The target is a bacterial HicA family toxin from a type II toxin-antitoxin system.

Target sequence: MRMPRDISGSELTKLLNKFGYVSIRQTGSHIRLTTQQNGEHSITIPYHNPLRVGTLSAILADVANHLGFTKDELMRKLFEE

Starting binder: EFSDEEWDRIYDEAEEYMEEKAEERFEEYVEKYPEYDREDLYEEMWGLIQYGVVFDEEMLAELANGEITEEELEARGFAYLDENI

All structures and binding changes described here are computational predictions, not measurements.

## Round 1: W7Q

The edit W7Q, in the binder's first helix, is expected to reduce affinity relative to the starting design, our initial reference. Trp7 lies against the target's Arg25, whereas with glutamine the binder cannot be placed reliably. A broad aromatic face suits an arginine neighbour, and a small amide is probably a poor substitute.

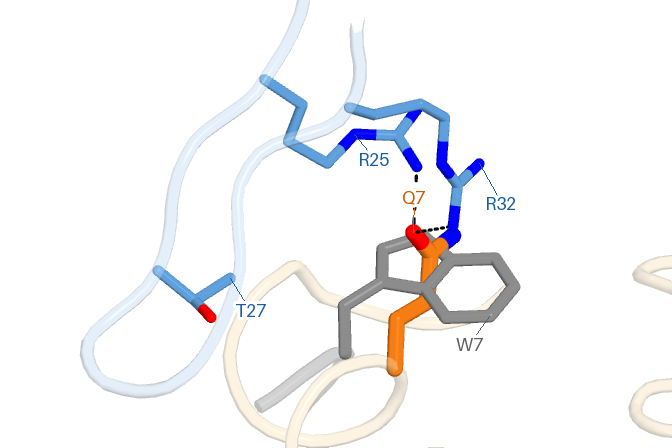
W7Q, with the old side chain in gray, the new one in orange, and target residues Arg25, Thr27 and Arg32 in blue. Dashes in these pictures mark polar contacts in a single prediction; the text follows the consensus of the predictions, so the two can differ.

## Round 2: D12N

D12N is predicted to be neutral, so the reference stays. Asp12, in helix 1, hydrogen-bonds to the target's Ser29, while asparagine only grazes that serine and neighbouring His30. Neither the bond nor the charge seems to contribute much.

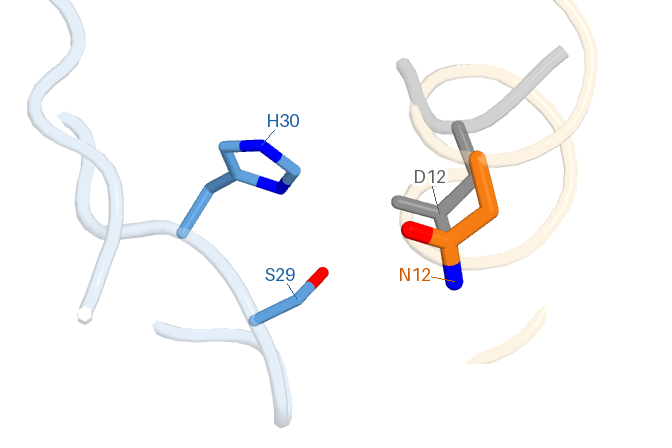
D12N beside the target's Ser29 and His30.

## Round 3: E44L

With E44L, in helix 2, the modelled interface improves. Glu44 has no consistent partner on the target, and leucine just brushes the target's Val53 and Gly54. Elsewhere, binder Asp12 and Gln50 lose their hydrogen bonds to target Ser29 and Thr55. A nonpolar residue may suit this spot better than a charge, but the contacts do not really explain the gain. Leu44 joins the reference.

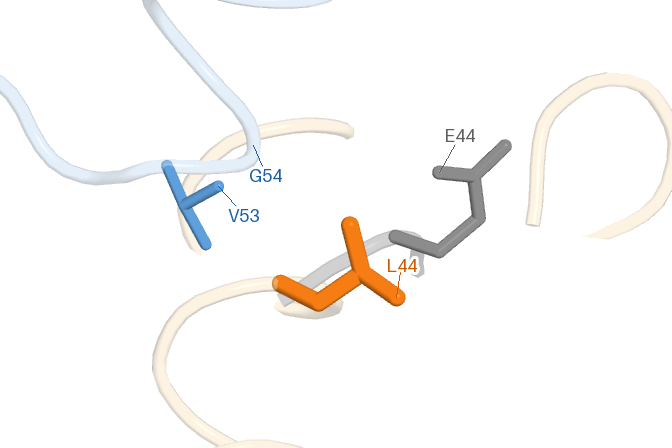
E44L near the target's Val53 and Gly54.

## Round 4: Y51R

Y51R comes out behind in the prediction. From helix 2, Tyr51 covers Ala58, Ile59 and Asp62 on a target helix and hydrogen-bonds to the aspartate. Arginine forms a salt bridge with Asp62 but gives up the two nonpolar residues. New polar contacts elsewhere, including a salt bridge from binder Glu19 to target Arg52, do not compensate, which suggests that nonpolar packing matters more here.

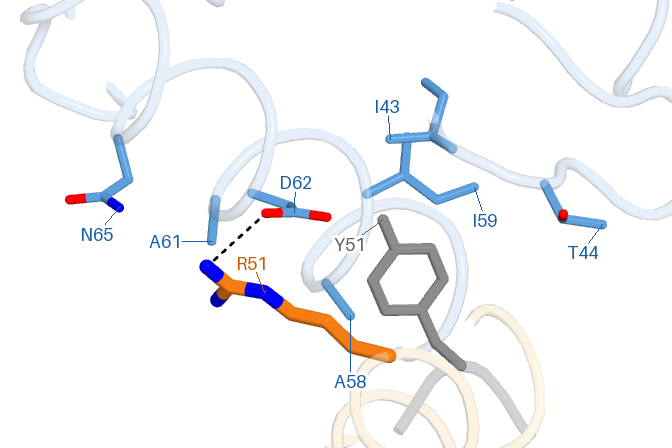
Y51R with surrounding target residues, including Ala58, Ile59 and Asp62.

## Round 5: Y51W

Y51W is predicted to be strongly deleterious. Tyrosine fits against the target's Ala58, Ile59 and Asp62, but tryptophan yields no trustworthy complex. Hydrophobicity alone is apparently not enough, and the larger ring may simply not fit between the helices.

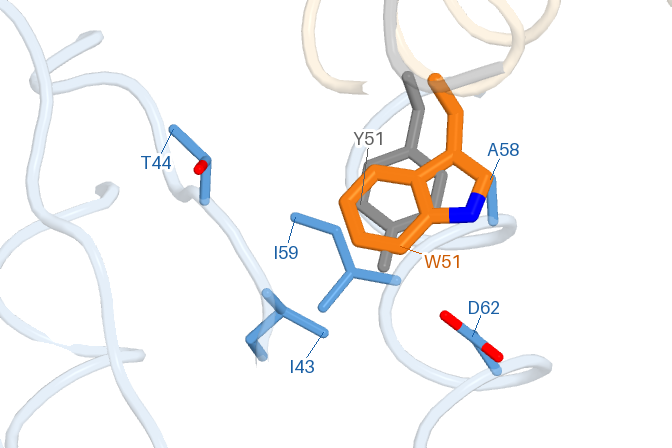
Y51W with the target's Ile43, Thr44, Ala58, Ile59 and Asp62.

## Round 6: E43R

The modelled interaction gets much weaker with E43R. Glu43, in helix 2, rests against the target's Arg52 and forms a salt bridge with it. After the charge reversal, no dependable binding arrangement emerges, most likely because two positive groups would now face each other.

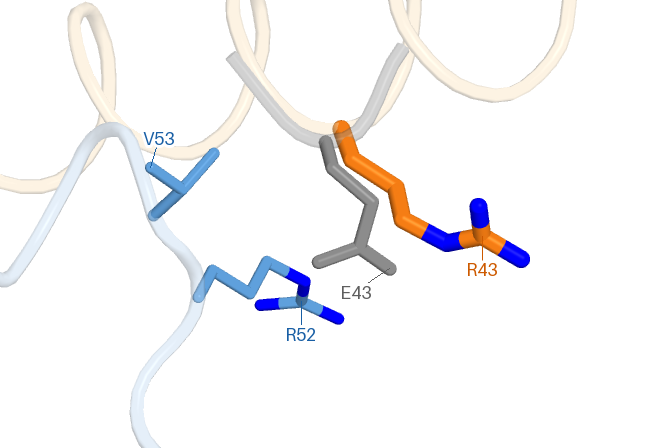
E43R alongside the target's Arg52 and Val53.

## Round 7: G47A

G47A is expected to reduce affinity. The backbone of Gly47, in helix 2, hydrogen-bonds to the target's Thr55. Alanine instead contacts target Gly54, and the salt bridge from binder Glu43 to target Arg52 disappears. Although alanine usually favors a helix, even a methyl group seems enough to disturb the close approach of the two chains.

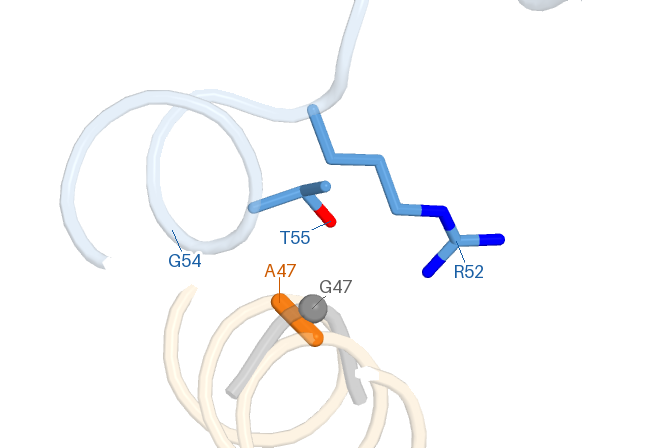
G47A with the target's Arg52, Gly54 and Thr55.

## Round 8: Y11M

Y11M leaves predicted affinity essentially unchanged and is not adopted. Tyr11, in helix 1, sits against the target's His30 and Thr44, with a hydrogen bond to the latter. Methionine retains only the His30 contact, so a flexible nonpolar side chain reaching the histidine appears sufficient in this design.

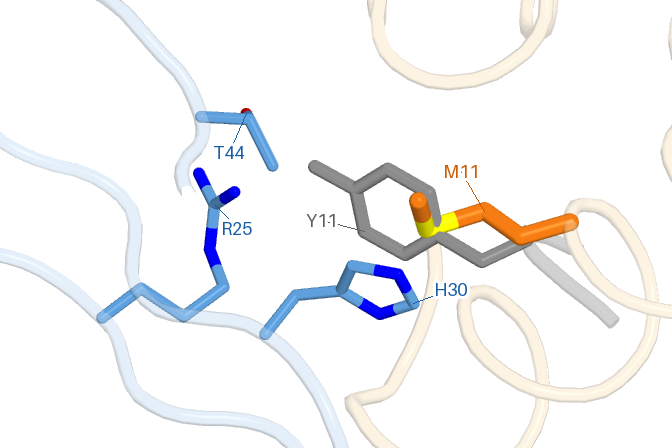
Y11M among the target's Arg25, His30 and Thr44.

## Round 9: Y51V

Y51V comes out far ahead in the prediction. Valine loses tyrosine's hydrogen bond to target Asp62 but still nestles against Ala58, Ile59 and Asp62. Hydrogen bonds also appear nearby: from binder Glu43 to the backbone of target Gly54, from binder Gln50 to target Thr55, and from the backbone of binder Phe55 to target Arg32.

A compact hydrophobic residue plausibly covers the patch while letting helix 2 settle more snugly, which would also account for the arginine and tryptophan results. The reference now carries Leu44 and Val51.

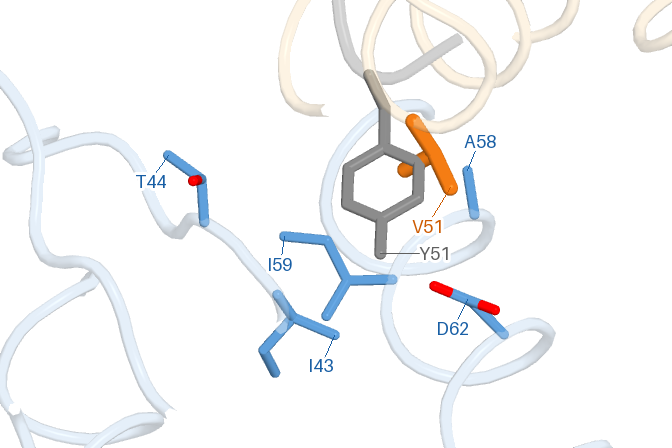
Y51V and the target's Ile43, Thr44, Ala58, Ile59 and Asp62.

## Round 10: E57R

With E57R, the modelled interface deteriorates sharply. Glu57, in helix 3, forms salt bridges with Arg25 and Arg32 on the target's strands. The arginine variant cannot be positioned with any certainty, consistent with repulsion from an already basic patch.

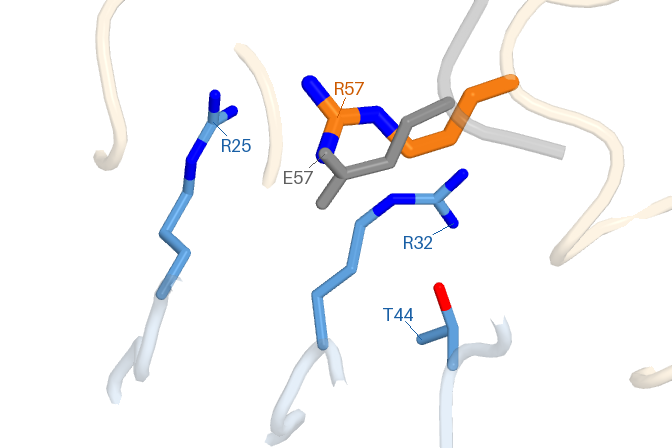
E57R with the target's Arg25, Arg32 and Thr44.

## Round 11: E70W

E70W is predicted to be deleterious. Neither glutamate nor tryptophan makes a lasting contact with the target from this position in helix 4, so the contacts offer no explanation. An effect on the binder's own fold or net charge is possible, but speculative.

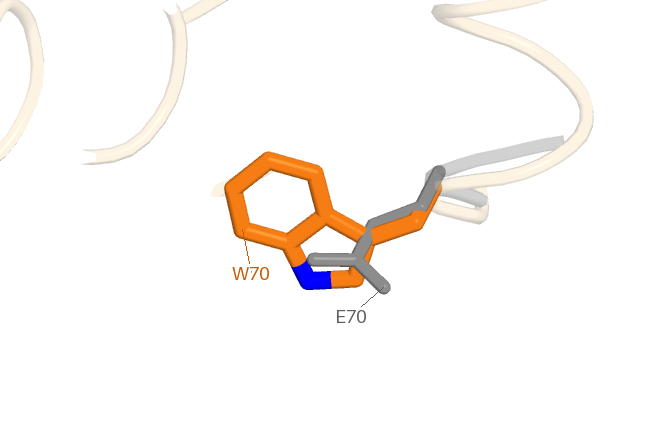
E70W, with no target residue close enough to be drawn.

## Round 12: V54I

V54I is expected to enhance affinity. Val54, late in helix 2, has no persistent target contact, whereas isoleucine reaches the target's Thr44 and Pro46 and makes a backbone hydrogen bond to Thr44. The extra carbon probably closes a small gap against this strand.

Helix 1 adjusts too: binder Tyr11 switches its hydrogen bond from target Thr44 to Arg25, and binder Glu15 gains one to target His30. Some packing is lost, between binder Val51 and target Asp62 and between binder Phe55 and target His30. Ile54 enters the reference alongside Leu44 and Val51.

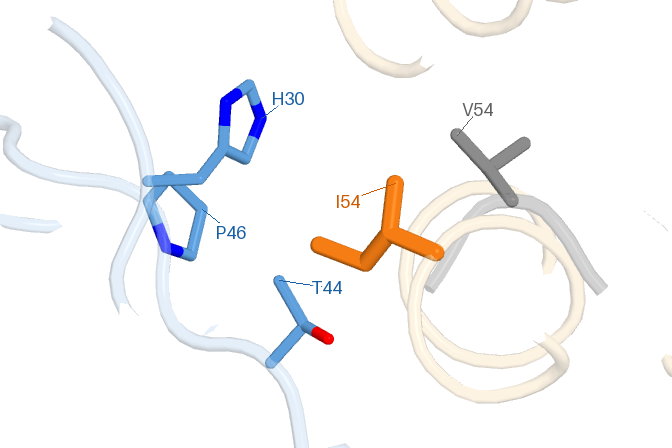
V54I beside the target's His30, Thr44 and Pro46.

## Round 13: I54P

I54P falls far behind the reference in the prediction. Proline keeps none of isoleucine's contacts with target Thr44 and Pro46. Binder Gln50 picks up target His48, but binder Tyr11 and Glu43 lose their hydrogen bonds to target Arg25 and Gly54. Proline has a constrained backbone and no amide hydrogen, so local distortion may compound the lost packing.

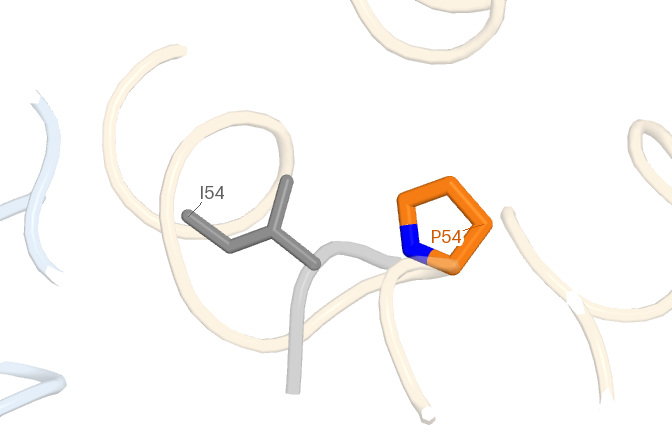
I54P, with the old binder laid onto the new pose and no target residue near enough to be drawn.

## Round 14: G47F

A large loss of affinity is expected from G47F. Gly47 lies just within reach of the target's Gly54, Thr55 and Ala58, and phenylalanine there leaves no convincing bound structure. Taken with the milder penalty for alanine, this points to a spot with little room for any side chain.

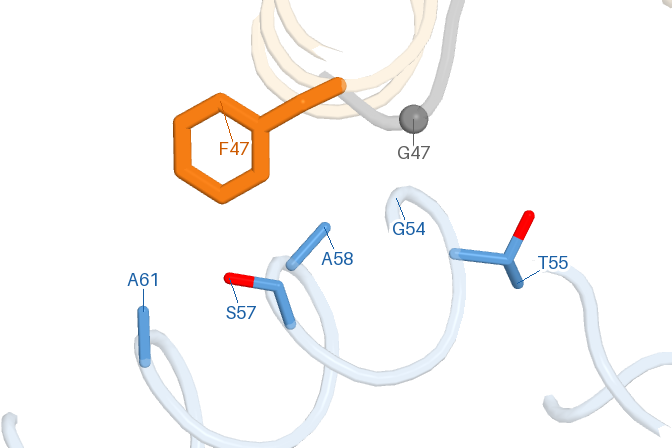
G47F with nearby target residues, including Gly54, Thr55 and Ala58.

## Round 15: Q50G

Q50G makes the modelled interaction far weaker. Gln50, in helix 2, hydrogen-bonds to target Thr55, while glycine holds no stable contact. Binder Tyr11 trades its hydrogen bond to target Arg25 for one to Thr44, and binder Glu43 releases the backbone of target Gly54. Since the Thr55 bond also vanishes in round 3, where the prediction improves, glycine's tendency to loosen a helix may be part of the cost.

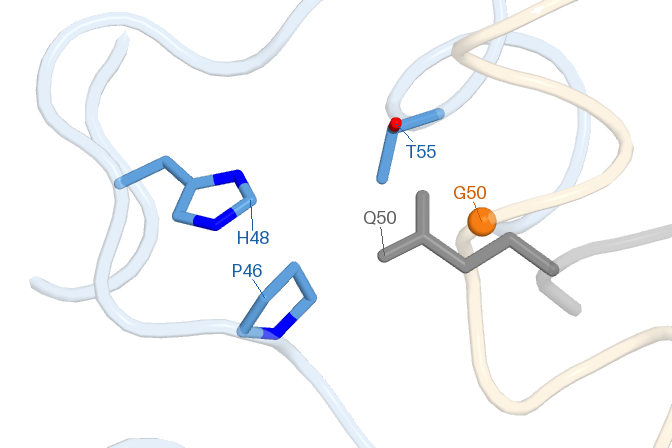
Q50G near the target's Pro46, His48 and Thr55.

## Round 16: I54Q

The modelled interface deteriorates markedly with I54Q. Glutamine loses isoleucine's hold on target Thr44 and Pro46, and the hydrogen bonds from binder Tyr11 and Glu15 to target Arg25 and His30 go too. Glutamine is comfortable in helices, so the likelier problem is its polar tip. Across valine, proline and glutamine, the common shortfall seems to be a lack of nonpolar surface reaching the target strand.

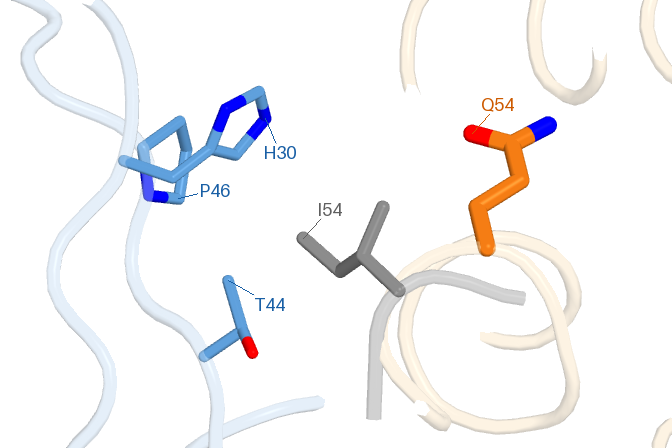
I54Q with the target's His30, Thr44 and Pro46.

## Round 17: W7D

W7D is predicted to be highly deleterious. Aspartate still touches target Arg25, as tryptophan does, and adds contact with Thr27, a hydrogen bond to His30 and a salt bridge with Arg32. The binder's N-terminal backbone also engages Arg25. However, binder Tyr11 loses its bond to target Arg25 and its packing against Thr44, and binder Glu15 loses its bond to target His30. Helix 1 seems to shift into a poorer arrangement and, as with glutamine, a small polar residue fails to replace the ring.

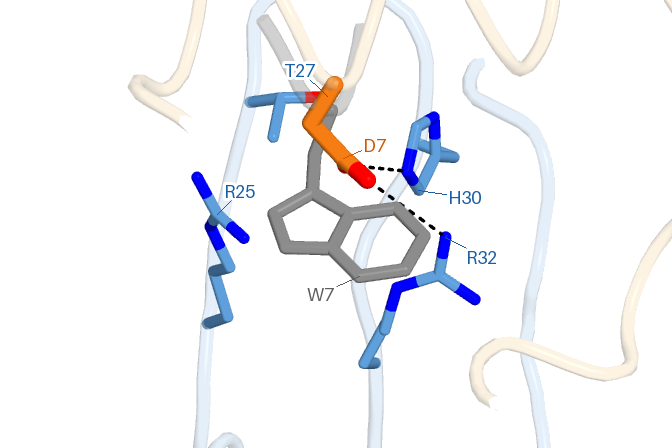
W7D among the target's Arg25, Thr27, His30 and Arg32.

## The resulting design and what the target favors

The best design combines E44L, Y51V and V54I. It comes out far ahead of the starting binder in the prediction, with a confidently modelled interface.

Final binder: EFSDEEWDRIYDEAEEYMEEKAEERFEEYVEKYPEYDREDLYELMWGLIQVGVIFDEEMLAELANGEITEEELEARGFAYLDENI

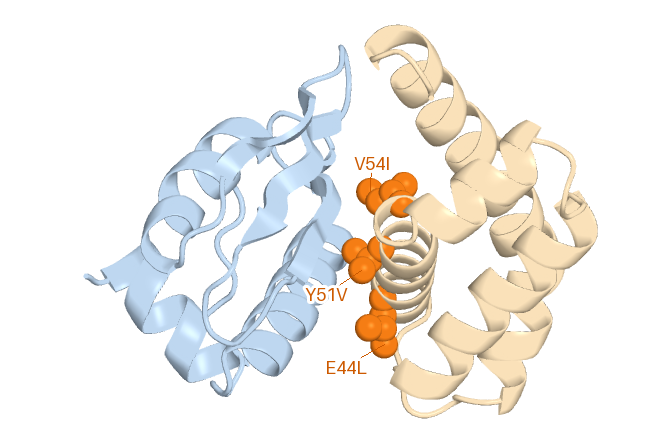
The whole final complex, with the target in pale blue, the binder in pale orange, and side chains that differ from the start as orange spheres.

The predictions favor acidic residues opposite the target's arginines: binder Glu43 against Arg52, and binder Glu57 against Arg25 and Arg32. On helix 1, they favor keeping the large aromatic Trp7 against target Arg25, while positions 11 and 12 tolerate methionine and asparagine, respectively. Binder Asp8, Trp46 and Phe55 also line the interface, though no edit tests them.

Along helix 2, the predictions reward carefully sized side chains. These are a compact hydrophobic residue at 51 for the target's Ala58 and Ile59, a slightly longer one at 54 for its Thr44 and Pro46, and glycine at 47, where the helices pass closely. Glutamine at 50 supplies a hydrogen bond to target Thr55, and leucine is preferred to glutamate at 44, for less clear reasons.

The predictions argue against positive charge at binder positions 43 and 57, added bulk at 47, large residues at 51, glycine at 50, proline or a polar side chain at 54, and small polar replacements for Trp7.